# Side-chain swaps in a minibinder against a four-helix bundle protein

The target was a four-helix bundle protein from the Microgenomates group. The site considered here was mostly helical, with a short loop alongside, and presented a mixture of aromatic, aliphatic and charged side chains.

Target sequence: MVYKNTEFREKMQKRTKDFSLNLIEVLSRFPKTIPNEILIKQTIRSGTSIGANYREACEAESGKDFVHKIRICKKESKETLYWLELLIEINPNFTNELTELLREAKEFVKIFSSISTKFNS

Starting minibinder, 91 residues: NFALNLSRAELEAMFDFLKRLLEQSSPSQKNIVFDMFDRFVDAYLAARAARARDDDDDDDDDDDDDDDDDDDVLLAGMILEFAFLRAEADQ

Co-folded model of the target and the binder:
Amino acid sequence: MVYKNTEFREKMQKRTKDFSLNLIEVLSRFPKTIPNEILIKQTIRSGTSIGANYREACEAESGKDFVHKIRICKKESKETLYWLELLIEINPNFTNELTELLREAKEFVKIFSSISTKFNS
Amino acid sequence: NFALNLSRAELEAMFDFLKRLLEQSSPSQKNIVFDMFDRFVDAYLAARAARARDDDDDDDDDDDDDDDDDDDVLLAGMILEFAFLRAEADQ
Repeated sequence: MVYKNTEFREKMQKRTKDFSLNLIEVLSRFPKTIPNEILIKQTIRSGTSIGANYREACEAESGKDFVHKIRICKKESKETLYWLELLIEINPNFTNELTELLREAKEFVKIFSSISTKFNS
Repeated sequence: NFALNLSRAELEAMFDFLKRLLEQSSPSQKNIVFDMFDRFVDAYLAARAARARDDDDDDDDDDDDDDDDDDDVLLAGMILEFAFLRAEADQ
């Protein structure tokens, strides 16, 4: 039981992959302070998990399983957004480098939250 | 609110219509289309909720209609795709 729109599915898979790759590249350039090393590790784990869980959602065996996997994508997106906000606060000189990542994380939160407003009443 | 009983084919046709309308819409008109989509989803879910309340069948019955699961996958996918399109329009 998969959503039939293959074109959309592939676009979303690509978008989450591109985010993960951009996240890794940008964060690799940060100063290696103790707070940065901790926060970058957390951010990469949660940020790459968005795409990984979306790909699991694309293989869901039921509507309930699909919605559950999308909720995980939502959770990981919210976590990533929080870590990026912390990284901006403690690395203000890198705000420009983080702007597109922050914007994209906010978009993922909006996109994946759409399921919650309709299915989780 | 208002309930709307749609077949799977009618739901897909409505979704395709709304996507086409969105493609033709000016930026100010896109919010009208997004509101129309939200209203159709709410009406569809209201009709499903009404059927669940009116059935005398126990909800723990394991012969649940497979069409409901397929409809859930379809609807969840439609909601997610429209959220994607809404996010693009806000850029």

All structures and binding outcomes described here were predicted by computer, and none was measured. Each mutant was built from the best design so far, the current lead, and compared with it. The starting design, which had no reliable placement on the target, was the first lead.

## D70S/A76G/A83V

The triple swap D70S/A76G/A83V reduced predicted binding. All three positions lay in binder helix 3, where glycine and β-branched valine would be expected to favor a helix less than alanine. Neither design docked convincingly, so contacts offered no explanation.

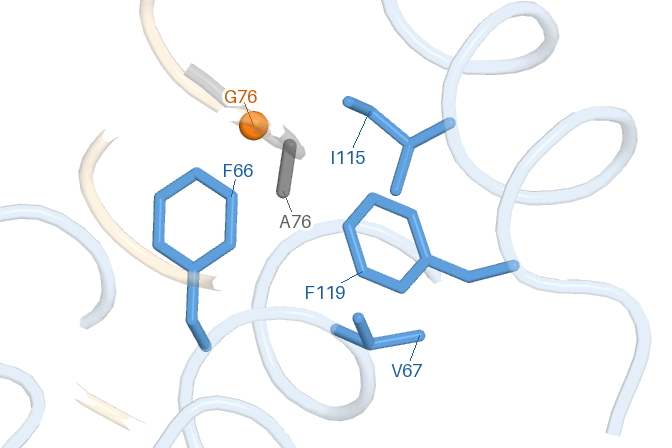
The A76G swap, with the old side chain in gray, the new one in orange, and target Phe66, Val67, Ile115 and Phe119 in blue. Dashes in these pictures mark polar contacts in a single prediction; a bond that most other predictions lack is treated as absent in the text.

## V41E/M78Y/E81N

Mutant V41E/M78Y/E81N ranked lower than the start. It put a charge in place of a hydrophobic side chain in binder helix 2, while helix 3 gained an aromatic ring and lost an acid. Its placement remained uncertain.

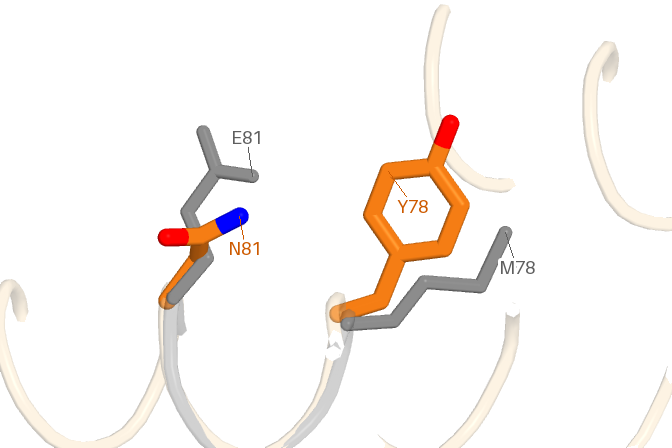
E81N and M78Y, with the old binder laid onto the new pose and no target residue close enough to draw.

## L80V

With L80V, the modelled interaction became weaker. Valine is shorter than leucine and less suited to a helix, either of which might have mattered in binder helix 3, but there were no dependable contacts to consult.

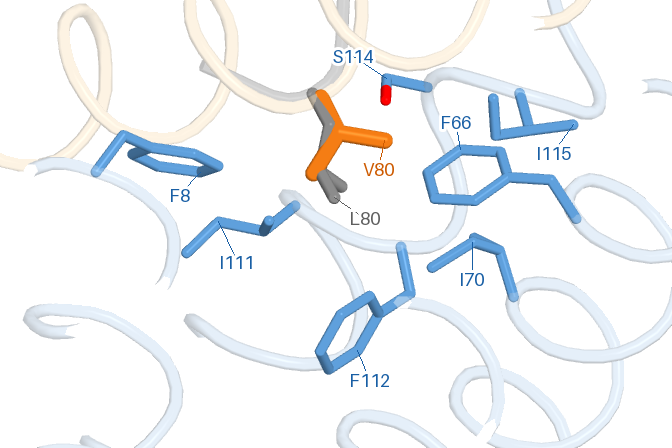
L80V among target Phe8, Phe66, Ile70, Ile111, Phe112 and Ile115.

## R8K/L75F/E81D/A87M

Predicted binding fell with R8K/L75F/E81D/A87M. The swaps preserved charge at binder positions 8, in helix 1, and 81, in helix 3, and enlarged two hydrophobic side chains in helix 3. No clear binding mode emerged to separate their effects.

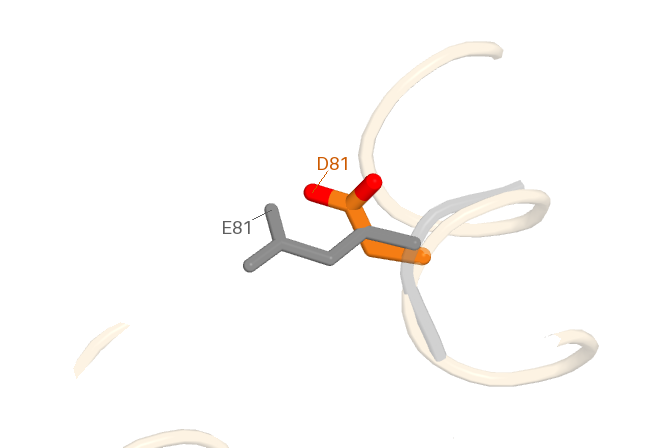
E81D, with the old binder superposed on the new pose and no target residue within drawing range.

## L80D

The single swap L80D ranked lower. Aspartate replaced a hydrophobic side chain in binder helix 3 with a charge that is costly to bury. Together with the valine result, this suggested that leucine was useful here, although the docking stayed unresolved.

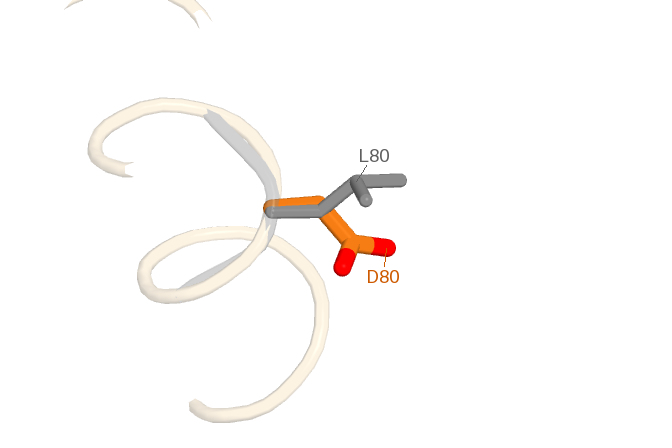
L80D, with the old binder laid onto the new pose and no target residue near enough to show.

## D69E/A76P/A87P

D69E/A76P/A87P weakened the modelled interaction, and the mutant found no definite position. Proline cannot donate a backbone hydrogen bond, so the two prolines may have disrupted binder helix 3, though the longer acid at position 69 could also have contributed.

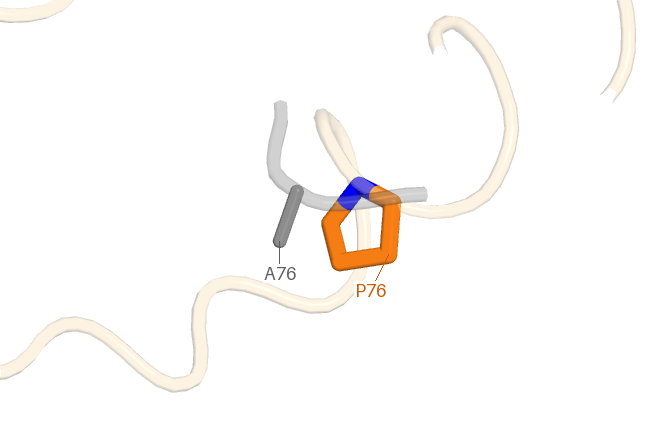
A76P, with the old binder overlaid on the new pose and no target residue close enough to include.

## D72L/L80W/E81Y

Predicted binding was reduced by D72L/L80W/E81Y. Binder helix 3 lost two acids and became bulkier and more hydrophobic, yet the extra nonpolar surface produced no credible complex.

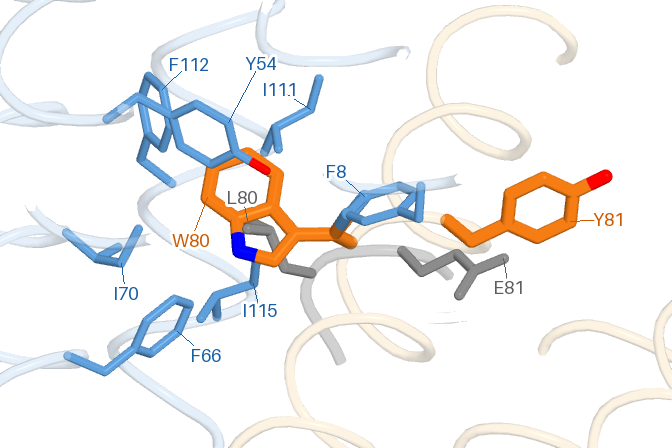
L80W and E81Y with target Phe8, Tyr54, Phe66, Ile70, Ile111, Phe112 and Ile115.

## E81P

The E81P mutant ranked below the start. Proline may have distorted binder helix 3, or the glutamate itself may have been missed, since every mutant that replaced it had fared worse. The geometry was too uncertain to decide.

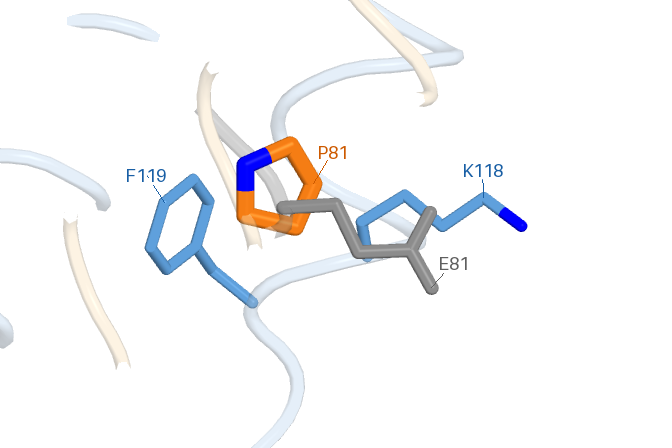
E81P near target Lys118 and Phe119, with the old binder laid onto the new pose.

## D69N

D69N left predicted binding essentially unchanged and was not retained. Exchanging this acid in binder helix 3 for an amide of similar size made little difference to a design that still lacked a settled placement.

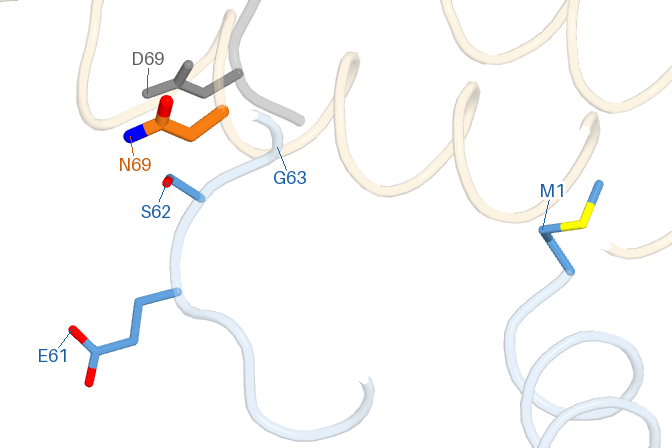
D69N beside target Met1, Glu61, Ser62 and Gly63.

## A76L

The modelled interaction grew weaker with A76L. Leucine suits helices well, so its bulk was a likelier cause than damage to binder helix 3, but no trustworthy contacts supported that inference.

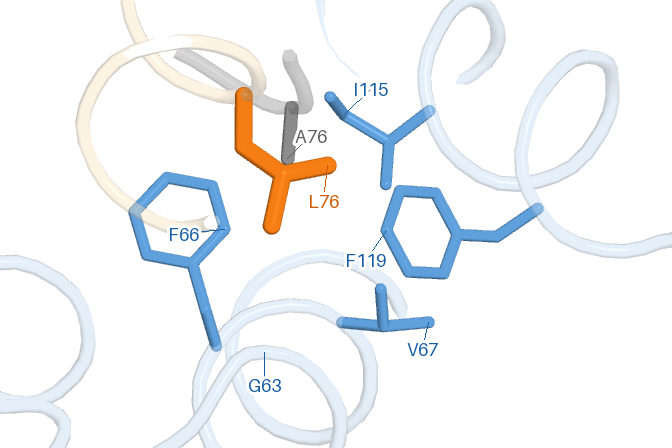
A76L with target Gly63, Phe66, Val67, Ile115 and Phe119.

## L45R

L45R lowered the ranking, leaving the start as the current lead. A hydrophobic side chain in binder helix 2 became long and positively charged. With the binding mode still undefined, the loss could not be traced to a contact.

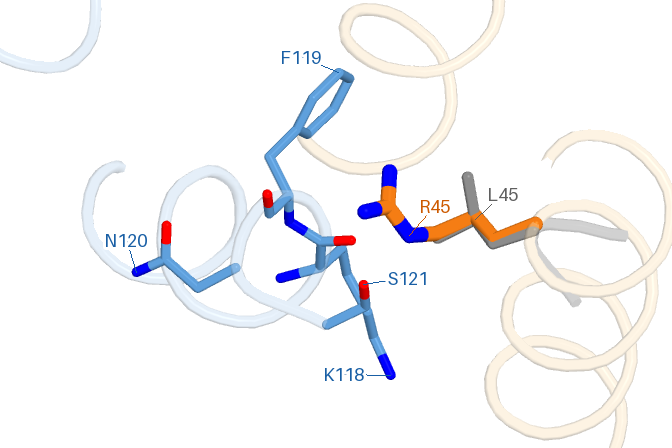
L45R near target Lys118, Phe119, Asn120 and Ser121.

## V73F

V73F improved predicted binding and became the current lead. Whereas the Val73 design had no reliable placement, Phe73 in binder helix 3 rested against target Met1, Val2, Ala60, Ser62, Gly63 and Phe66. The broad ring plausibly anchored the helix by reaching loop residues and an aromatic partner that valine could not span.

A defined interface came with it. Binder Leu80 nestled among target Phe8, Ile70, Ile111, Phe112 and Ile115, and binder Ala76 met target Phe66 and Phe119. This arrangement offered a possible reason why earlier swaps at those positions had fared poorly.

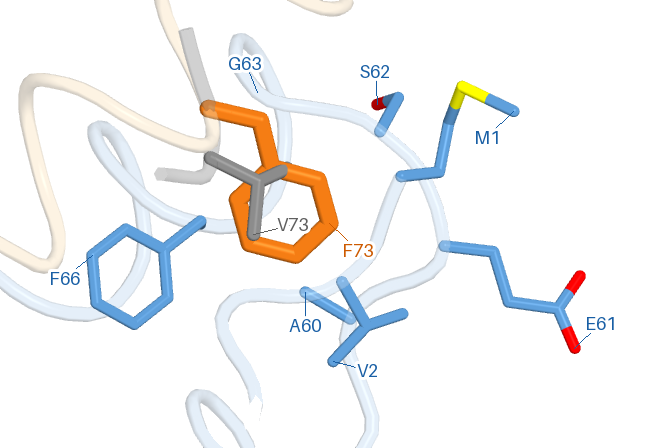
V73F against target Met1, Val2, Ala60, Ser62, Gly63 and Phe66.

## D69N/A76M/G77S/L80V

Mutant D69N/A76M/G77S/L80V ranked far lower than the current lead and lost its defined placement. In the lead's helix 3, Asp69 had hydrogen-bonded to the backbone of target Gly63 and Lys64, while Gly77 had only grazed target Tyr3 and Phe66. Enlarging binder Ala76 and shortening Leu80 may have spoiled their hydrophobic fit, but no swap could be singled out. D69N had been neutral only in a design without a defined interface.

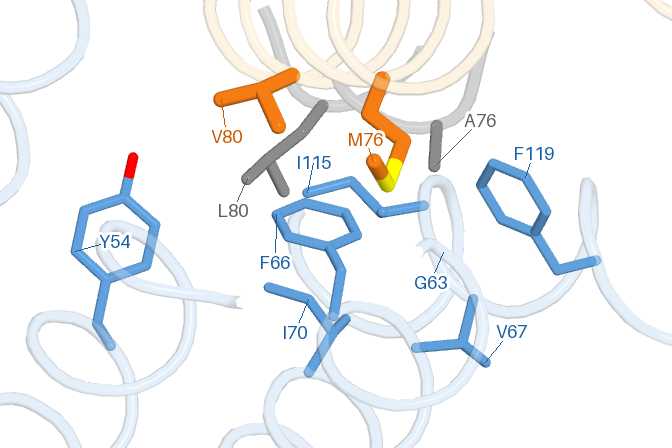
L80V and A76M with target Tyr54, Phe66, Val67, Ile70, Ile115 and Phe119.

## L75I/I79N/E81K/A83L

Predicted binding dropped sharply with L75I/I79N/E81K/A83L, and the docking became uncertain. In the lead's helix 3, Leu75 had contacted target Phe119, Ile79 had lain against target Ser114, Ile115, Lys118 and Phe119, and Ala83 had met target Ile111. Binder Glu81 had hydrogen-bonded to target Tyr3 and Asn5. A polar amide on a largely hydrophobic patch and a reversed charge were both plausible causes.

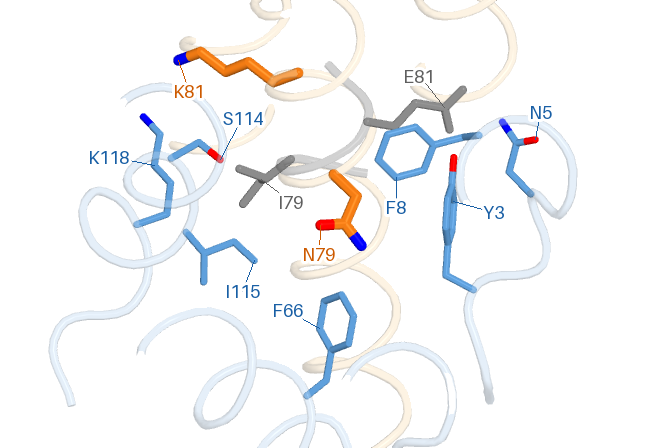
I79N and E81K laid onto the earlier design's pose, with target Tyr3, Asn5, Phe8, Ser114, Ile115 and Lys118.

## L45D/E81Q/F84L/A87D

With L45D/E81Q/F84L/A87D, the modelled interaction became much weaker and no convincing complex remained. Binder Leu45 had leaned on target Lys118 and binder Ala87 on target Ile111, so both aspartates put charge where nonpolar groups had packed. Binder Phe84, also in the interface, had spread its ring across target Phe8, Lys11, Met12 and Arg15, which leucine might cover less well. Neutralizing binder Glu81 may have added to the loss.

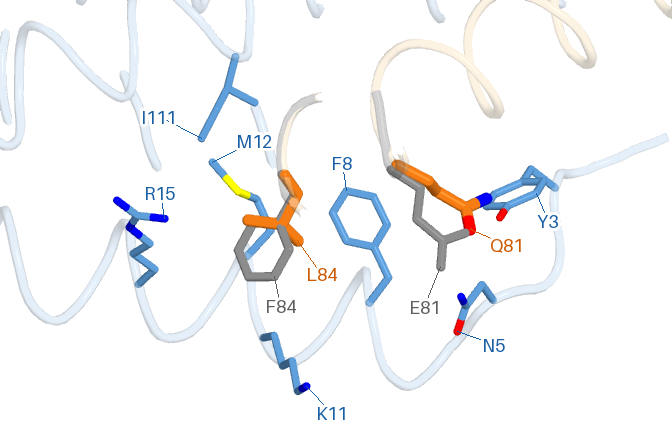
F84L and E81Q laid onto the earlier design's pose, with target Tyr3, Asn5, Phe8, Lys11, Met12 and Arg15.

## F15L/L74P/A76V/E81R

F15L/L74P/A76V/E81R greatly reduced predicted binding, and the placement was again lost. Target Tyr3 had been brushed by Phe15 of binder helix 1 and contacted by Leu74 and Glu81 of helix 3. Besides altering these neighbors, the mutant put a proline in the main contact helix and a branched side chain where binder Ala76 had met target Phe66 and Phe119. Any of these might have been responsible.

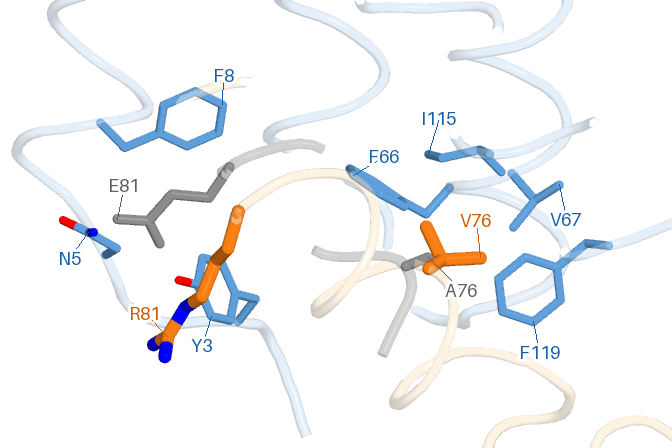
E81R and A76V laid onto the earlier design's pose, with target Tyr3, Asn5, Phe8, Phe66, Ile115 and Phe119.

## F84Y

F84Y ranked about level with the current lead, which remained V73F. Binder Tyr84 kept the phenylalanine's contacts with target Phe8, Met12 and Arg15 but not Lys11. The retained ring apparently sufficed, with the hydroxyl bringing no net benefit.

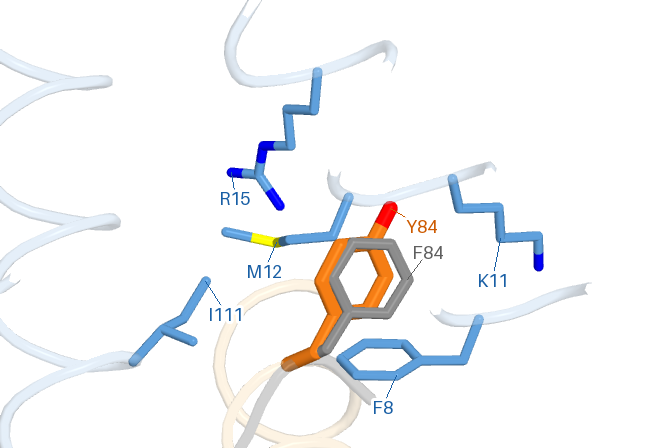
F84Y with target Phe8, Lys11, Met12, Arg15 and Ile111.

## E12Q/E23D/M78N

The modelled interaction became stronger with E12Q/E23D/M78N, and all three swaps joined V73F in the current lead. Positions 12 and 23 in binder helix 1 had no persistent target contact before or after, and Asn78 in helix 3 lay against target Tyr3 as methionine had.

Elsewhere, binder Asp38 gained a salt bridge to target Lys118, and binder Leu45 and Ala76 gained packing against target Phe119 and Ile115, respectively. Binder Asp70 lost contact with target Met1, as did binder Phe73 with target Ala60. A small shift in seating may explain the gain, which the swapped residues' own contacts did not.

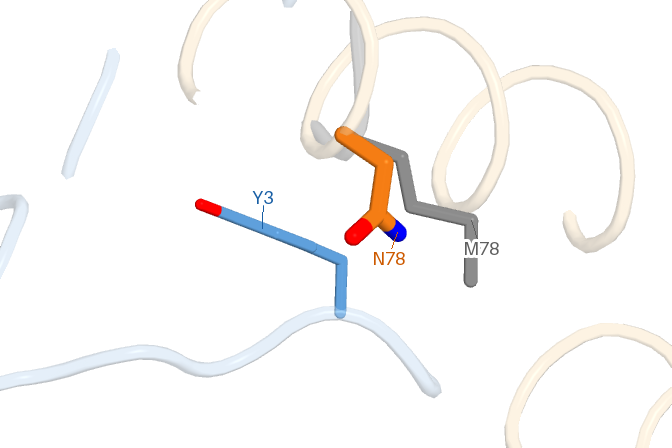
M78N beside target Tyr3.

## A52R/D72N/G77Q/F84Y

Mutant A52R/D72N/G77Q/F84Y ranked higher, and all four swaps were kept. Where binder Gly77 had scarcely reached the target, Gln77 hydrogen-bonded to target Arg9 and packed against Phe66. Binder Asn72 rested on target Phe119, which the aspartate had only skimmed, and binder Phe73 regained contact with target Ala60.

Position 52 in binder helix 2 made no lasting contact as either residue. Binder Tyr84, neutral when tried alone, again met target Phe8, Met12 and Arg15. The two new amides were therefore the likeliest contributors, although neither was tested separately.

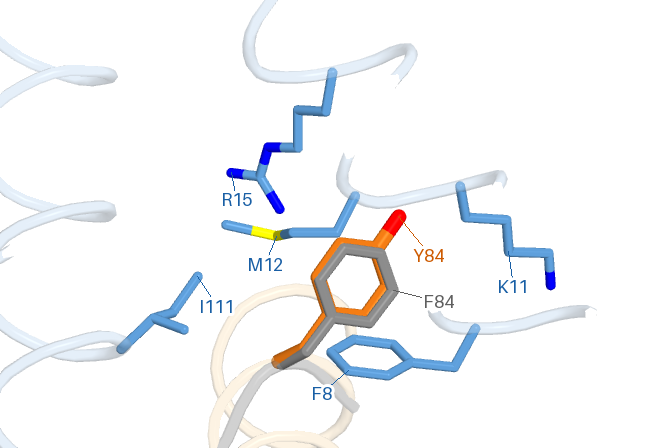
F84Y in this mutant, with target Phe8, Lys11, Met12, Arg15 and Ile111.

## The final design and what the target favors

The best design overall carried E12Q/E23D/A52R/D72N/V73F/G77Q/M78N/F84Y. It ranked far higher than the start and had a confidently predicted interface.

Final sequence: NFALNLSRAELQAMFDFLKRLLDQSSPSQKNIVFDMFDRFVDAYLAARAARRRDDDDDDDDDDDDDDDDDDNFLLAQNILEFAYLRAEADQ

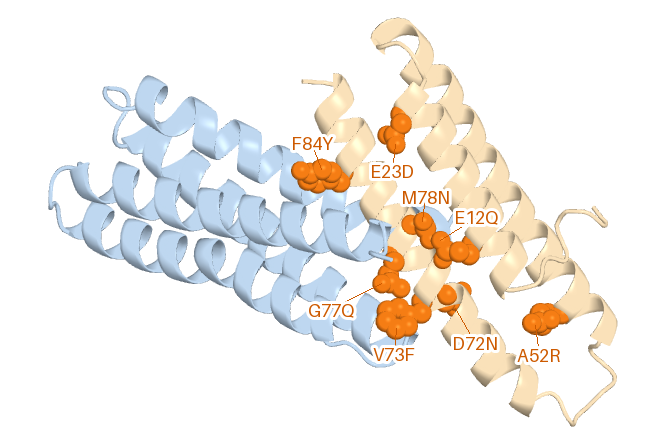
The whole final complex, with the target in pale blue, the binder in pale orange and side chains that differ from the start as orange spheres.

The predictions favored a binder that laid the hydrophobic face of helix 3 along the target's aromatic and aliphatic residues. Phenylalanine at binder position 73, against target Phe66 and the preceding loop, was the only swap shown to help by itself. Binder Leu80 and Ile79 supplied substantial aliphatic side chains around target Phe8, Ile70, Ile111, Phe112 and Ile115, and binder Leu75 covered target Phe119. Small alanines suited binder positions 76, 83 and 87, while either phenylalanine or tyrosine served at 84.

Around this core, the favored design used polar groups with specific partners: binder Asp69 with the backbone of target Gly63 and Lys64, binder Gln77 with target Arg9, and Asp38 and Asp42 of binder helix 2 with target Lys118. Binder Val41 also packed against that lysine, and binder Leu45 and Asn72 against target Phe119. Binder Glu81 finally contacted only target Phe8, yet every mutant that replaced it ranked lower.

The predictions disfavored shrinking or charging binder Leu80, enlarging Ala76, charging Leu45 and placing proline in helix 3. Polar side chains at binder positions 79 and 87 also looked unfavorable, though that evidence came only from combined swaps.